The site on bacterial ribosomal protein uL22 poses a mixed chemical problem: a binder has to cover a helical surface of tyrosines, tryptophan and aliphatic side chains while accommodating the polar and positively charged groups among them.

Target sequence: MQFIAKARYVWYSPYKLRPIADVVRGKDVVYALNWLTTYRTQRAVAIKKVIESAAANAKNNGSVALDLLKIKEIRIDQGPVHRYFKPGAMGRATEQRKRLCHLSVILETKA

Starting minibinder, 72 residues: ETAEESAEKNEKILERMYREGQISESTLREGRRELREVLRRAREQGLSDEQIDDFLVDMMKAMQAEEAAENQ

Backbone model:
């Protein structure tokens, strides 16, 4: 039994999220959420939120307790480049580019 | 091994990586701080020494991969 959640247009590059995703892939959901709470970076919060969303789906749609779930898959897909301007040196606007990403989480009931 | 011994072991790994040029001084300082914070928070959650060791190992994996990604 599998439960899915996605987050699009996450304001972090795939390069910054993938290391954290790689750590939690395959872990028990309880372990992963606890670890993401202790390794408290802003980008870890983004991953924590998607896992929590999938876990809420498991509770609401499948009546599956959190301690019965593991992370089957977590994917960090490349998203669009977002462009914006910030004040730069000597008052000039400097173009900034930010590659966004899309998160996908699949939770699975443990055997 | 106690959680404190595990944290010291991982700090020594960070120091070696810095000496070998694999991480920057700022990453070393940040890693030391994160090791202490993860240890403190994990103890507040009531994790065993073995569970805390697992958390610290995973933190080190994430930090090393993050440093490699920033250097690209």
């Amino acid at each position: 039994m599998q439960f899915i959640a996605k987050a699009r247009y996450v304001w972090y590059s795939p390069y910054k999220l993938r290391p954290i995703a790689d750590v939690v892939r395959g872990k028990d959901v309880v372990y992963a959420l606890n670890w993401l709470t202790t390794y408290r970076t802003q980008r870890a919060v983004a991953i924590k939120k998607v896992i929590e969303s999938a876990a809420a789906n498991a509770k609401n749609n499948g009546s599956v307790a959190l301690d019965l779930l593991k992370i089957k898959e977590i994917r960090i897909d490349q998203g669009p480049v977002h462009r914006y301007f910030k004040p730069g040196a000597m008052g000039r606007a400097t173009e900034q580019r930010k590659r966004l990403c899309h998160l996908s989480v699949i939770l699975e009931t443990k055997a | 091994e106690t959680a404190e011994e595990s944290a010291e072991k991982n700090e020594k790994i960070l120091e070696r990586m810095y000496r070998e040029g694999q991480i920057s001084e700022s990453t070393l300082r940040e890693g030391r701080r994160e090791l202490r914070e993860v240890l403190r928070r994990a103890r507040e959650q009531g994790l065993s020494d073995e569970q805390i060791d697992d958390f610290l190992v995973d933190m080190m994996k994430a930090m090393q991969a993050e440093e490699a990604a920033e250097n690209q």

All structures and binding outcomes here are computer predictions, not measurements.

At the start, binder helix 2 lies against target T38, Y39 and R40, while helix 3 covers target P19, V23, Y31, W35 and Y39. Mutations are always in the binder. Each trial is built on and compared with the reference, meaning the best design so far.

## Trial 1: Q45H and F55Y

Consider Q45H with F55Y: predicted affinity is lowered relative to the starting design. Binder F55, on helix 3, nestles against target Y31, N34, W35 and T38, while Q45, on helix 2, only grazes the target. The variant has no reliable bound pose. The added hydroxyl may fit poorly, but either mutation could be responsible.

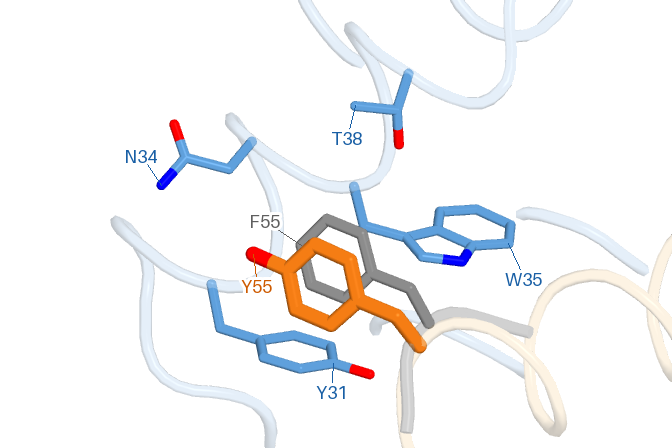
F55Y, with the old side chain gray, the new one orange, and target Y31, N34, W35 and T38 blue. These views use one predicted model apiece and draw its polar contacts as dashes; only those that persist from model to model count as bonds in the text.

## Trial 2: E30R

With E30R, binding is expected to increase. The glutamate, on helix 2, has no lasting target contact, whereas arginine hydrogen-bonds to target Y39, and binder E34 now packs against that ring too. These gains apparently outweigh the nearby positive charge of target R43. E30R is carried forward.

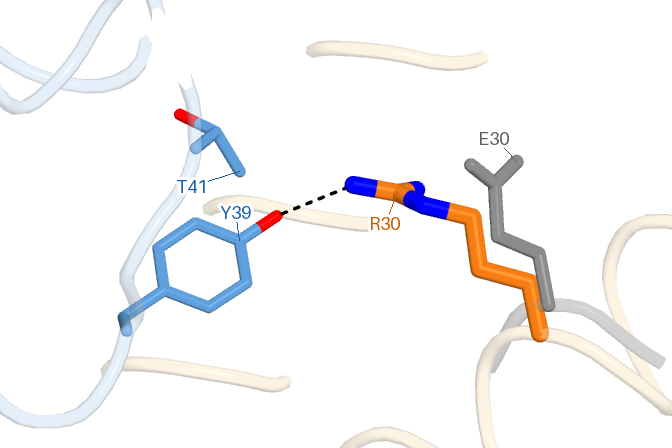
E30R beside target Y39 and T41.

## Trial 3: N10H and E37L

The call for N10H with E37L is that predicted binding is up. Neither position 10 on helix 1 nor position 37 on helix 2 steadily touches the target before or after, and binder M63 loses its packing against target Y39. The contacts do not explain the gain. Both mutations join the reference.

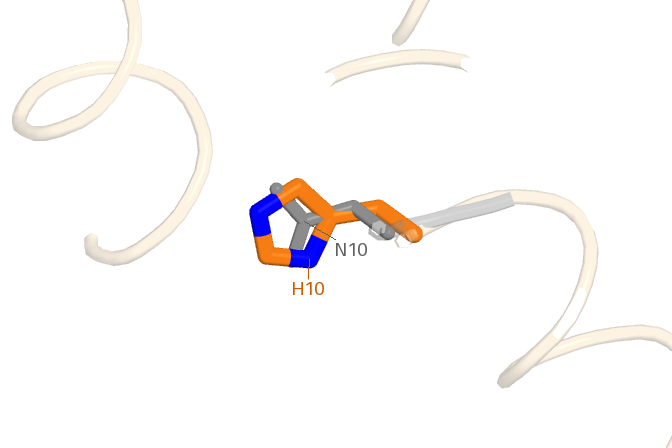
N10H, with no target residue close enough to draw.

## Trial 4: F55E

Against the reference, F55E ranks far lower for predicted binding. No dependable pose emerges. The likely cause is that a carboxylate, which is costly to strip of water, replaces the ring lying against target Y31 and W35.

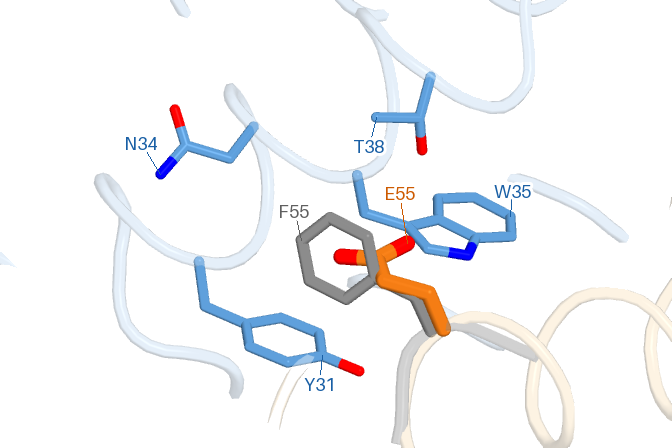
F55E laid onto the earlier design's pose, with target Y31, N34, W35 and T38.

## Trial 5: Q45N and F55I

Carrying Q45N and F55I, the modelled complex appears about as stable as the reference. Isoleucine keeps the contacts with target Y31 and W35 but gives up N34 and T38, while binder N45 stays peripheral. This suggests that hydrophobic character matters more than aromaticity at position 55. Neither mutation is kept.

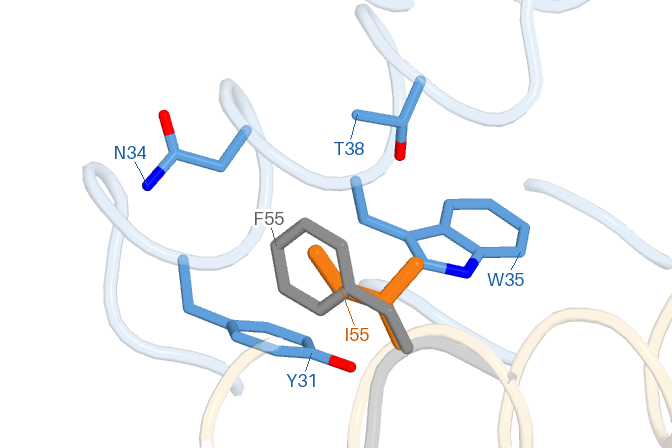
F55I among target Y31, N34, W35 and T38.

## Trial 6: F55D

Variant F55D is predicted to be a severely compromised binder. As with glutamate, the phenylalanine's packing gives way to an uncertain pose. Two acids of different length fare alike, which points to charge as the problem.

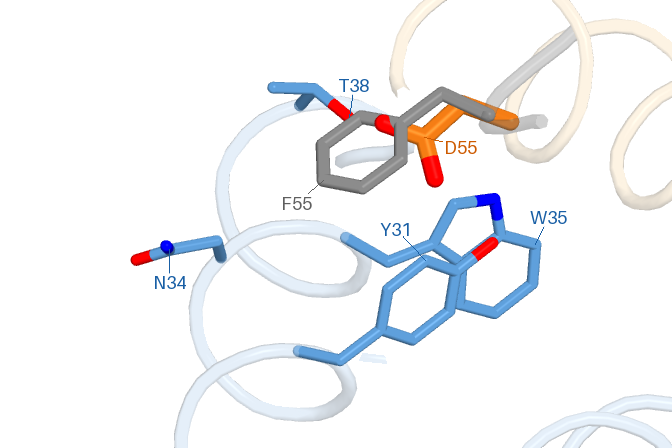
F55D laid onto the earlier design's pose, with target Y31, N34, W35 and T38.

## Trial 7: D58S

Take D58S: computed affinity is sharply lowered. On helix 3, binder D58 forms a salt bridge with target K27, hydrogen-bonds to Y31 and rests against V23 and W35. Serine reaches only W35, through packing and a hydrogen bond. It is probably too small to span this patch, and contacts gained elsewhere do not compensate.

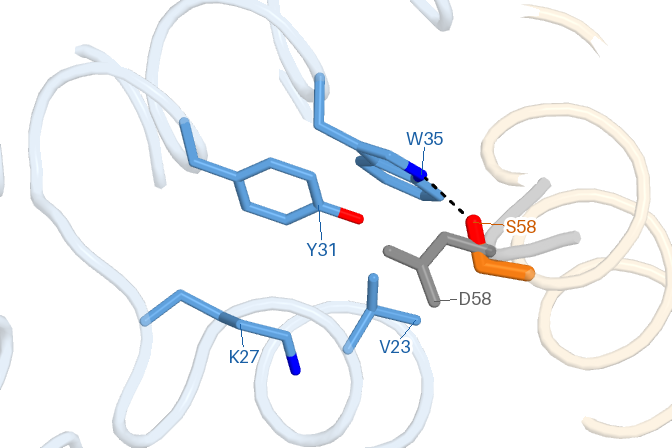
D58S with target V23, K27, Y31 and W35.

## Trial 8: Q45S

With Q45S, binding is expected to stay about level. Glutamine only brushes target N34, T37 and T38, and serine makes no steady contact, so there seems to be little to lose. The reference keeps Q45.

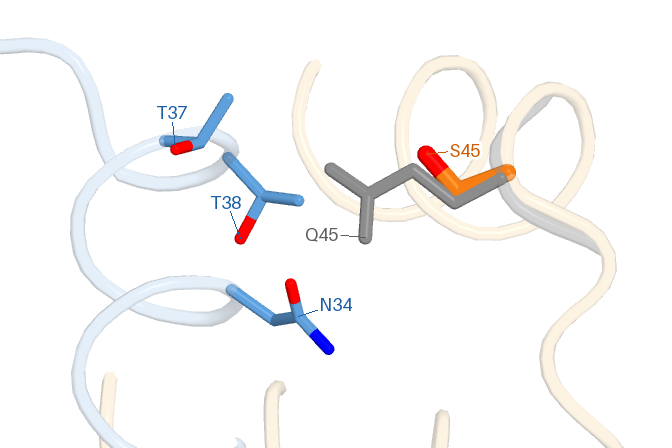
Q45S near target N34, T37 and T38.

## Trial 9: E70D

For E70D, predicted binding is essentially flat. This acid near the end of helix 3 trades a salt bridge with target R43 for one with target K16, plausibly an even exchange. E70 stays.

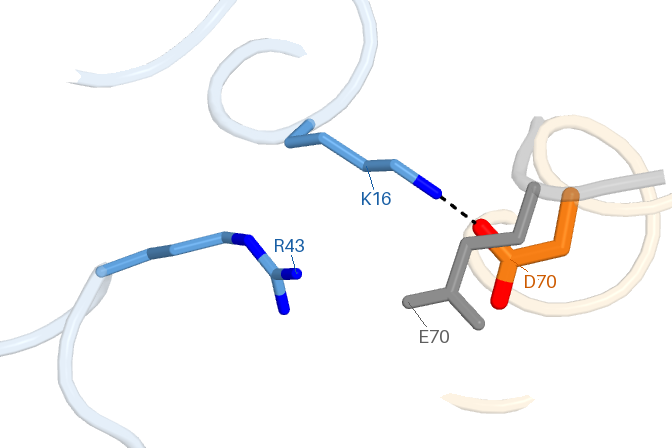
E70D with target K16 and R43.

## Trial 10: R30E

Compared with the reference, R30E ranks far lower for predicted binding. The reversion removes the hydrogen bond to target Y39, and binder E66 stops packing against that ring. Although it also relieves the like-charge pairing with target R43, engaging Y39 appears to be worth more.

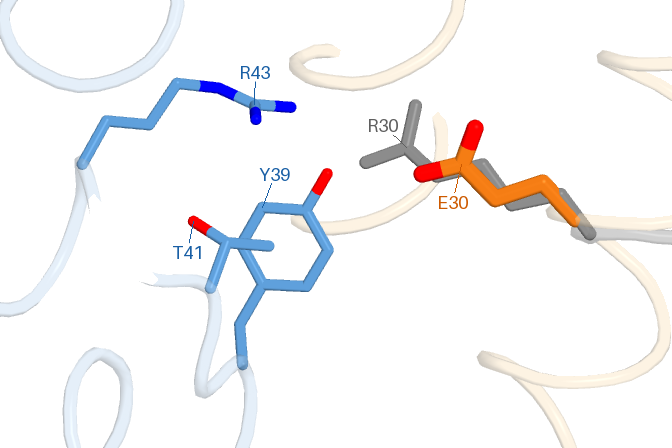
R30E with target Y39, T41 and R43.

## Trial 11: R41W and Q45T

With R41W and Q45T, the modelled complex appears much less stable. Binder R41, on helix 2, hydrogen-bonds to the backbone of target T38 and lies against T38 and R40. Tryptophan touches target N34 and T38 without that bond, and binder T45 has no steady contact. Binder V38 also loses target T38 and Y39, so the bulky ring may be unseating the helix, though its effect is not isolated.

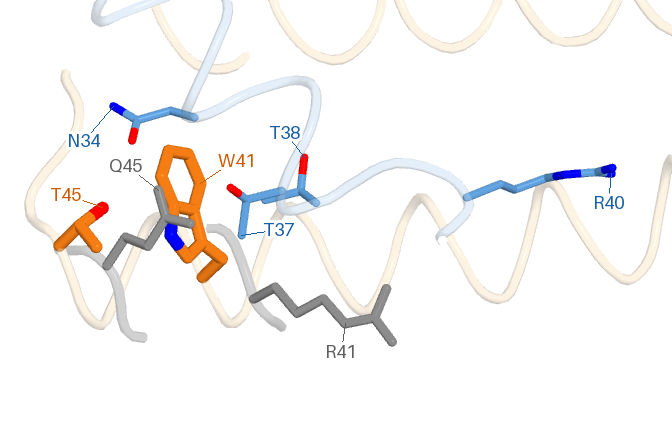
R41W and Q45T with target N34, T37, T38 and R40.

## Trial 12: Q45N and M63Y

The Q45N, M63Y variant is predicted to be a much weaker binder. Both positions make only glancing contact before and after, but binder R30 and E34 lose their hold on target Y39. Since Q45N is tolerated alongside F55I, suspicion falls on the large tyrosine on helix 3, which may disturb the arrangement around target Y39.

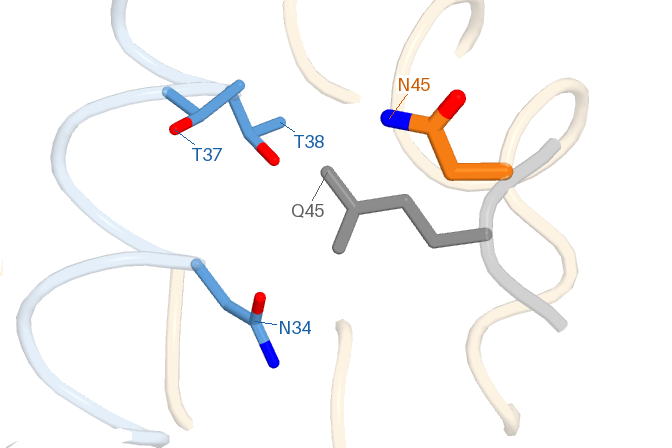
Q45N near target N34, T37 and T38.

## Trial 13: A42L and D58F

Consider A42L with D58F: predicted affinity is greatly lowered. In the reference, A42 on helix 2 just reaches target T38, and D58 pairs with target K27 and Y31. The variant cannot be placed reliably. Crowding by either larger side chain, or loss of the aspartate's polar bonds, could account for this.

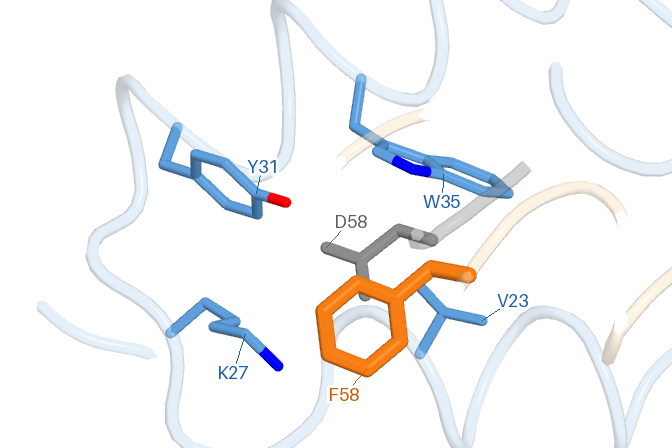
D58F with target V23, K27, Y31 and W35.

## Trial 14: R30M and D58M

Once R30M and D58M are combined, binding is expected to stay roughly level. Binder M30 loses the hydrogen bond to target Y39, while M58 replaces polar bonds with packing across target V23, K27, Y31 and W35. Flexible hydrophobic coverage may substitute for the salt bridge, or even offset a loss at position 30, but the effects cannot be separated. Neither is adopted.

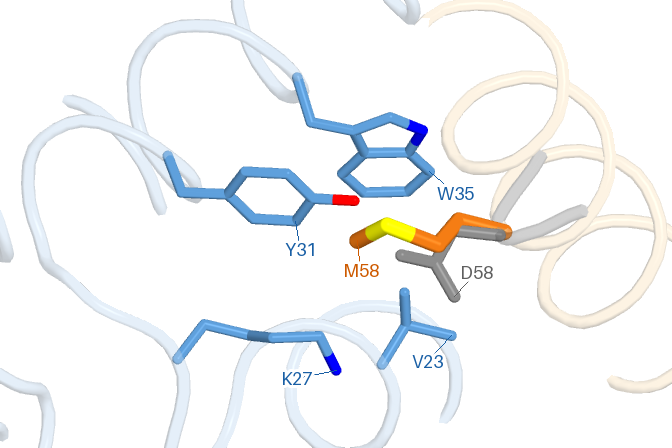
D58M with target V23, K27, Y31 and W35.

## Trial 15: F55I and D58T

The call for F55I with D58T is that predicted binding is down. Isoleucine here contacts target W35 and T38. Threonine, like serine, engages only W35, abandoning target V23, K27 and Y31. Given the earlier tolerance of F55I alongside Q45N, D58T is the likelier cause.

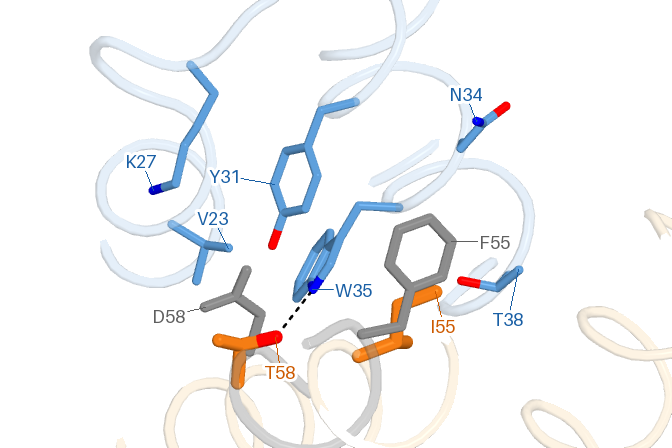
D58T and F55I with target V23, K27, Y31, N34, W35 and T38.

## Trial 16: V38Q and D54F

Benchmarked against the reference, V38Q with D54F ranks far lower for predicted binding. On helix 2, glutamine preserves valine's packing against target T38 and Y39 and adds a hydrogen bond to T38. On helix 3, F54 hardly meets target Y31, which D54 holds by packing and a backbone hydrogen bond. That is the visible loss, although burying a polar glutamine could also be costly.

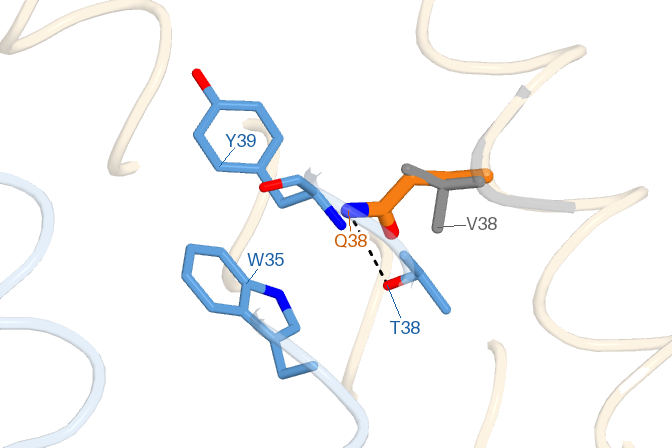
V38Q with target W35, T38 and Y39.

## Trial 17: Q45L and M63I

Carrying Q45L and M63I, the modelled complex appears far more stable than the reference. Two marginal contacts become packing interactions: binder L45 against target N34, and binder I63 against target Y39. Medium-sized hydrophobic side chains plausibly seal the edges of the interface, though neither can be credited alone. Both are kept.

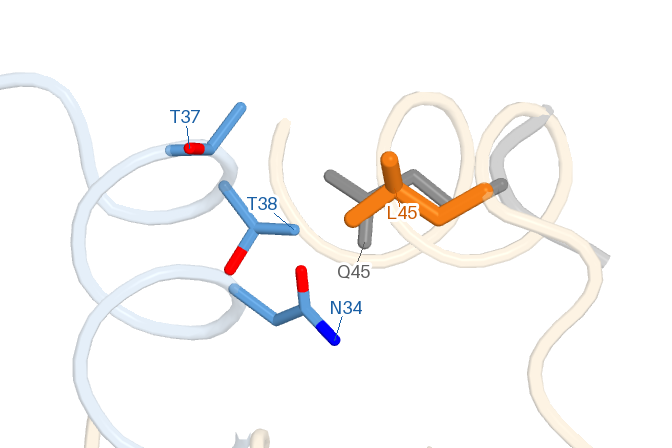
Q45L with target N34, T37 and T38.

## What the site favors

The best design carries N10H, E30R, E37L, Q45L and M63I. It has a confidently modelled interface and is predicted to bind far better than the start.

Final sequence: ETAEESAEKHEKILERMYREGQISESTLRRGRRELRLVLRRARELGLSDEQIDDFLVDMMKAIQAEEAAENQ

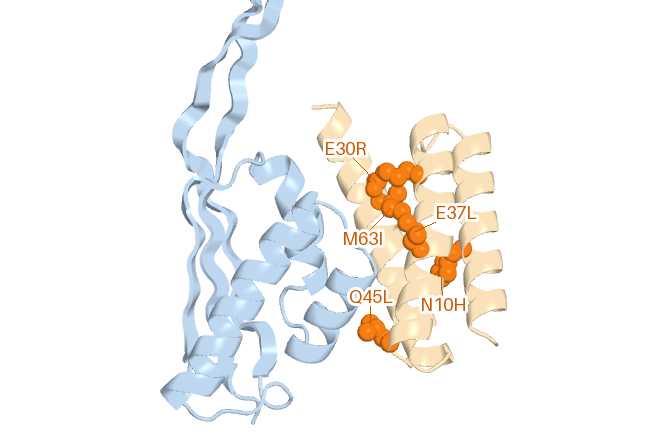
The final complex, with the target pale blue, the binder pale orange, and side chains that differ from the start as orange spheres.

The predictions favor a hydrophobic residue at binder position 55 against target Y31 and W35, with position 58 spanning target V23, K27, Y31 and W35. Aspartate does this, as does methionine when paired with R30M. Binder D54 adds to the hold on target Y31, and A65 and E66 cover target P19.

They also favor surrounding target Y39, with hydrogen bonds from binder R30 and E66 and packing from E34, V38, M59, A62 and I63. Binder R41 ties helix 2 to the backbone of target T38, and the aliphatic pair L45 and I63 suits the margins.

The clearest things to avoid, by these predictions, are an acid at binder position 55, serine at 58 and glutamate at 30. New aromatic rings at 41, 54, 58 or 63 also warrant caution: each accompanies a large predicted loss, though always alongside a second mutation.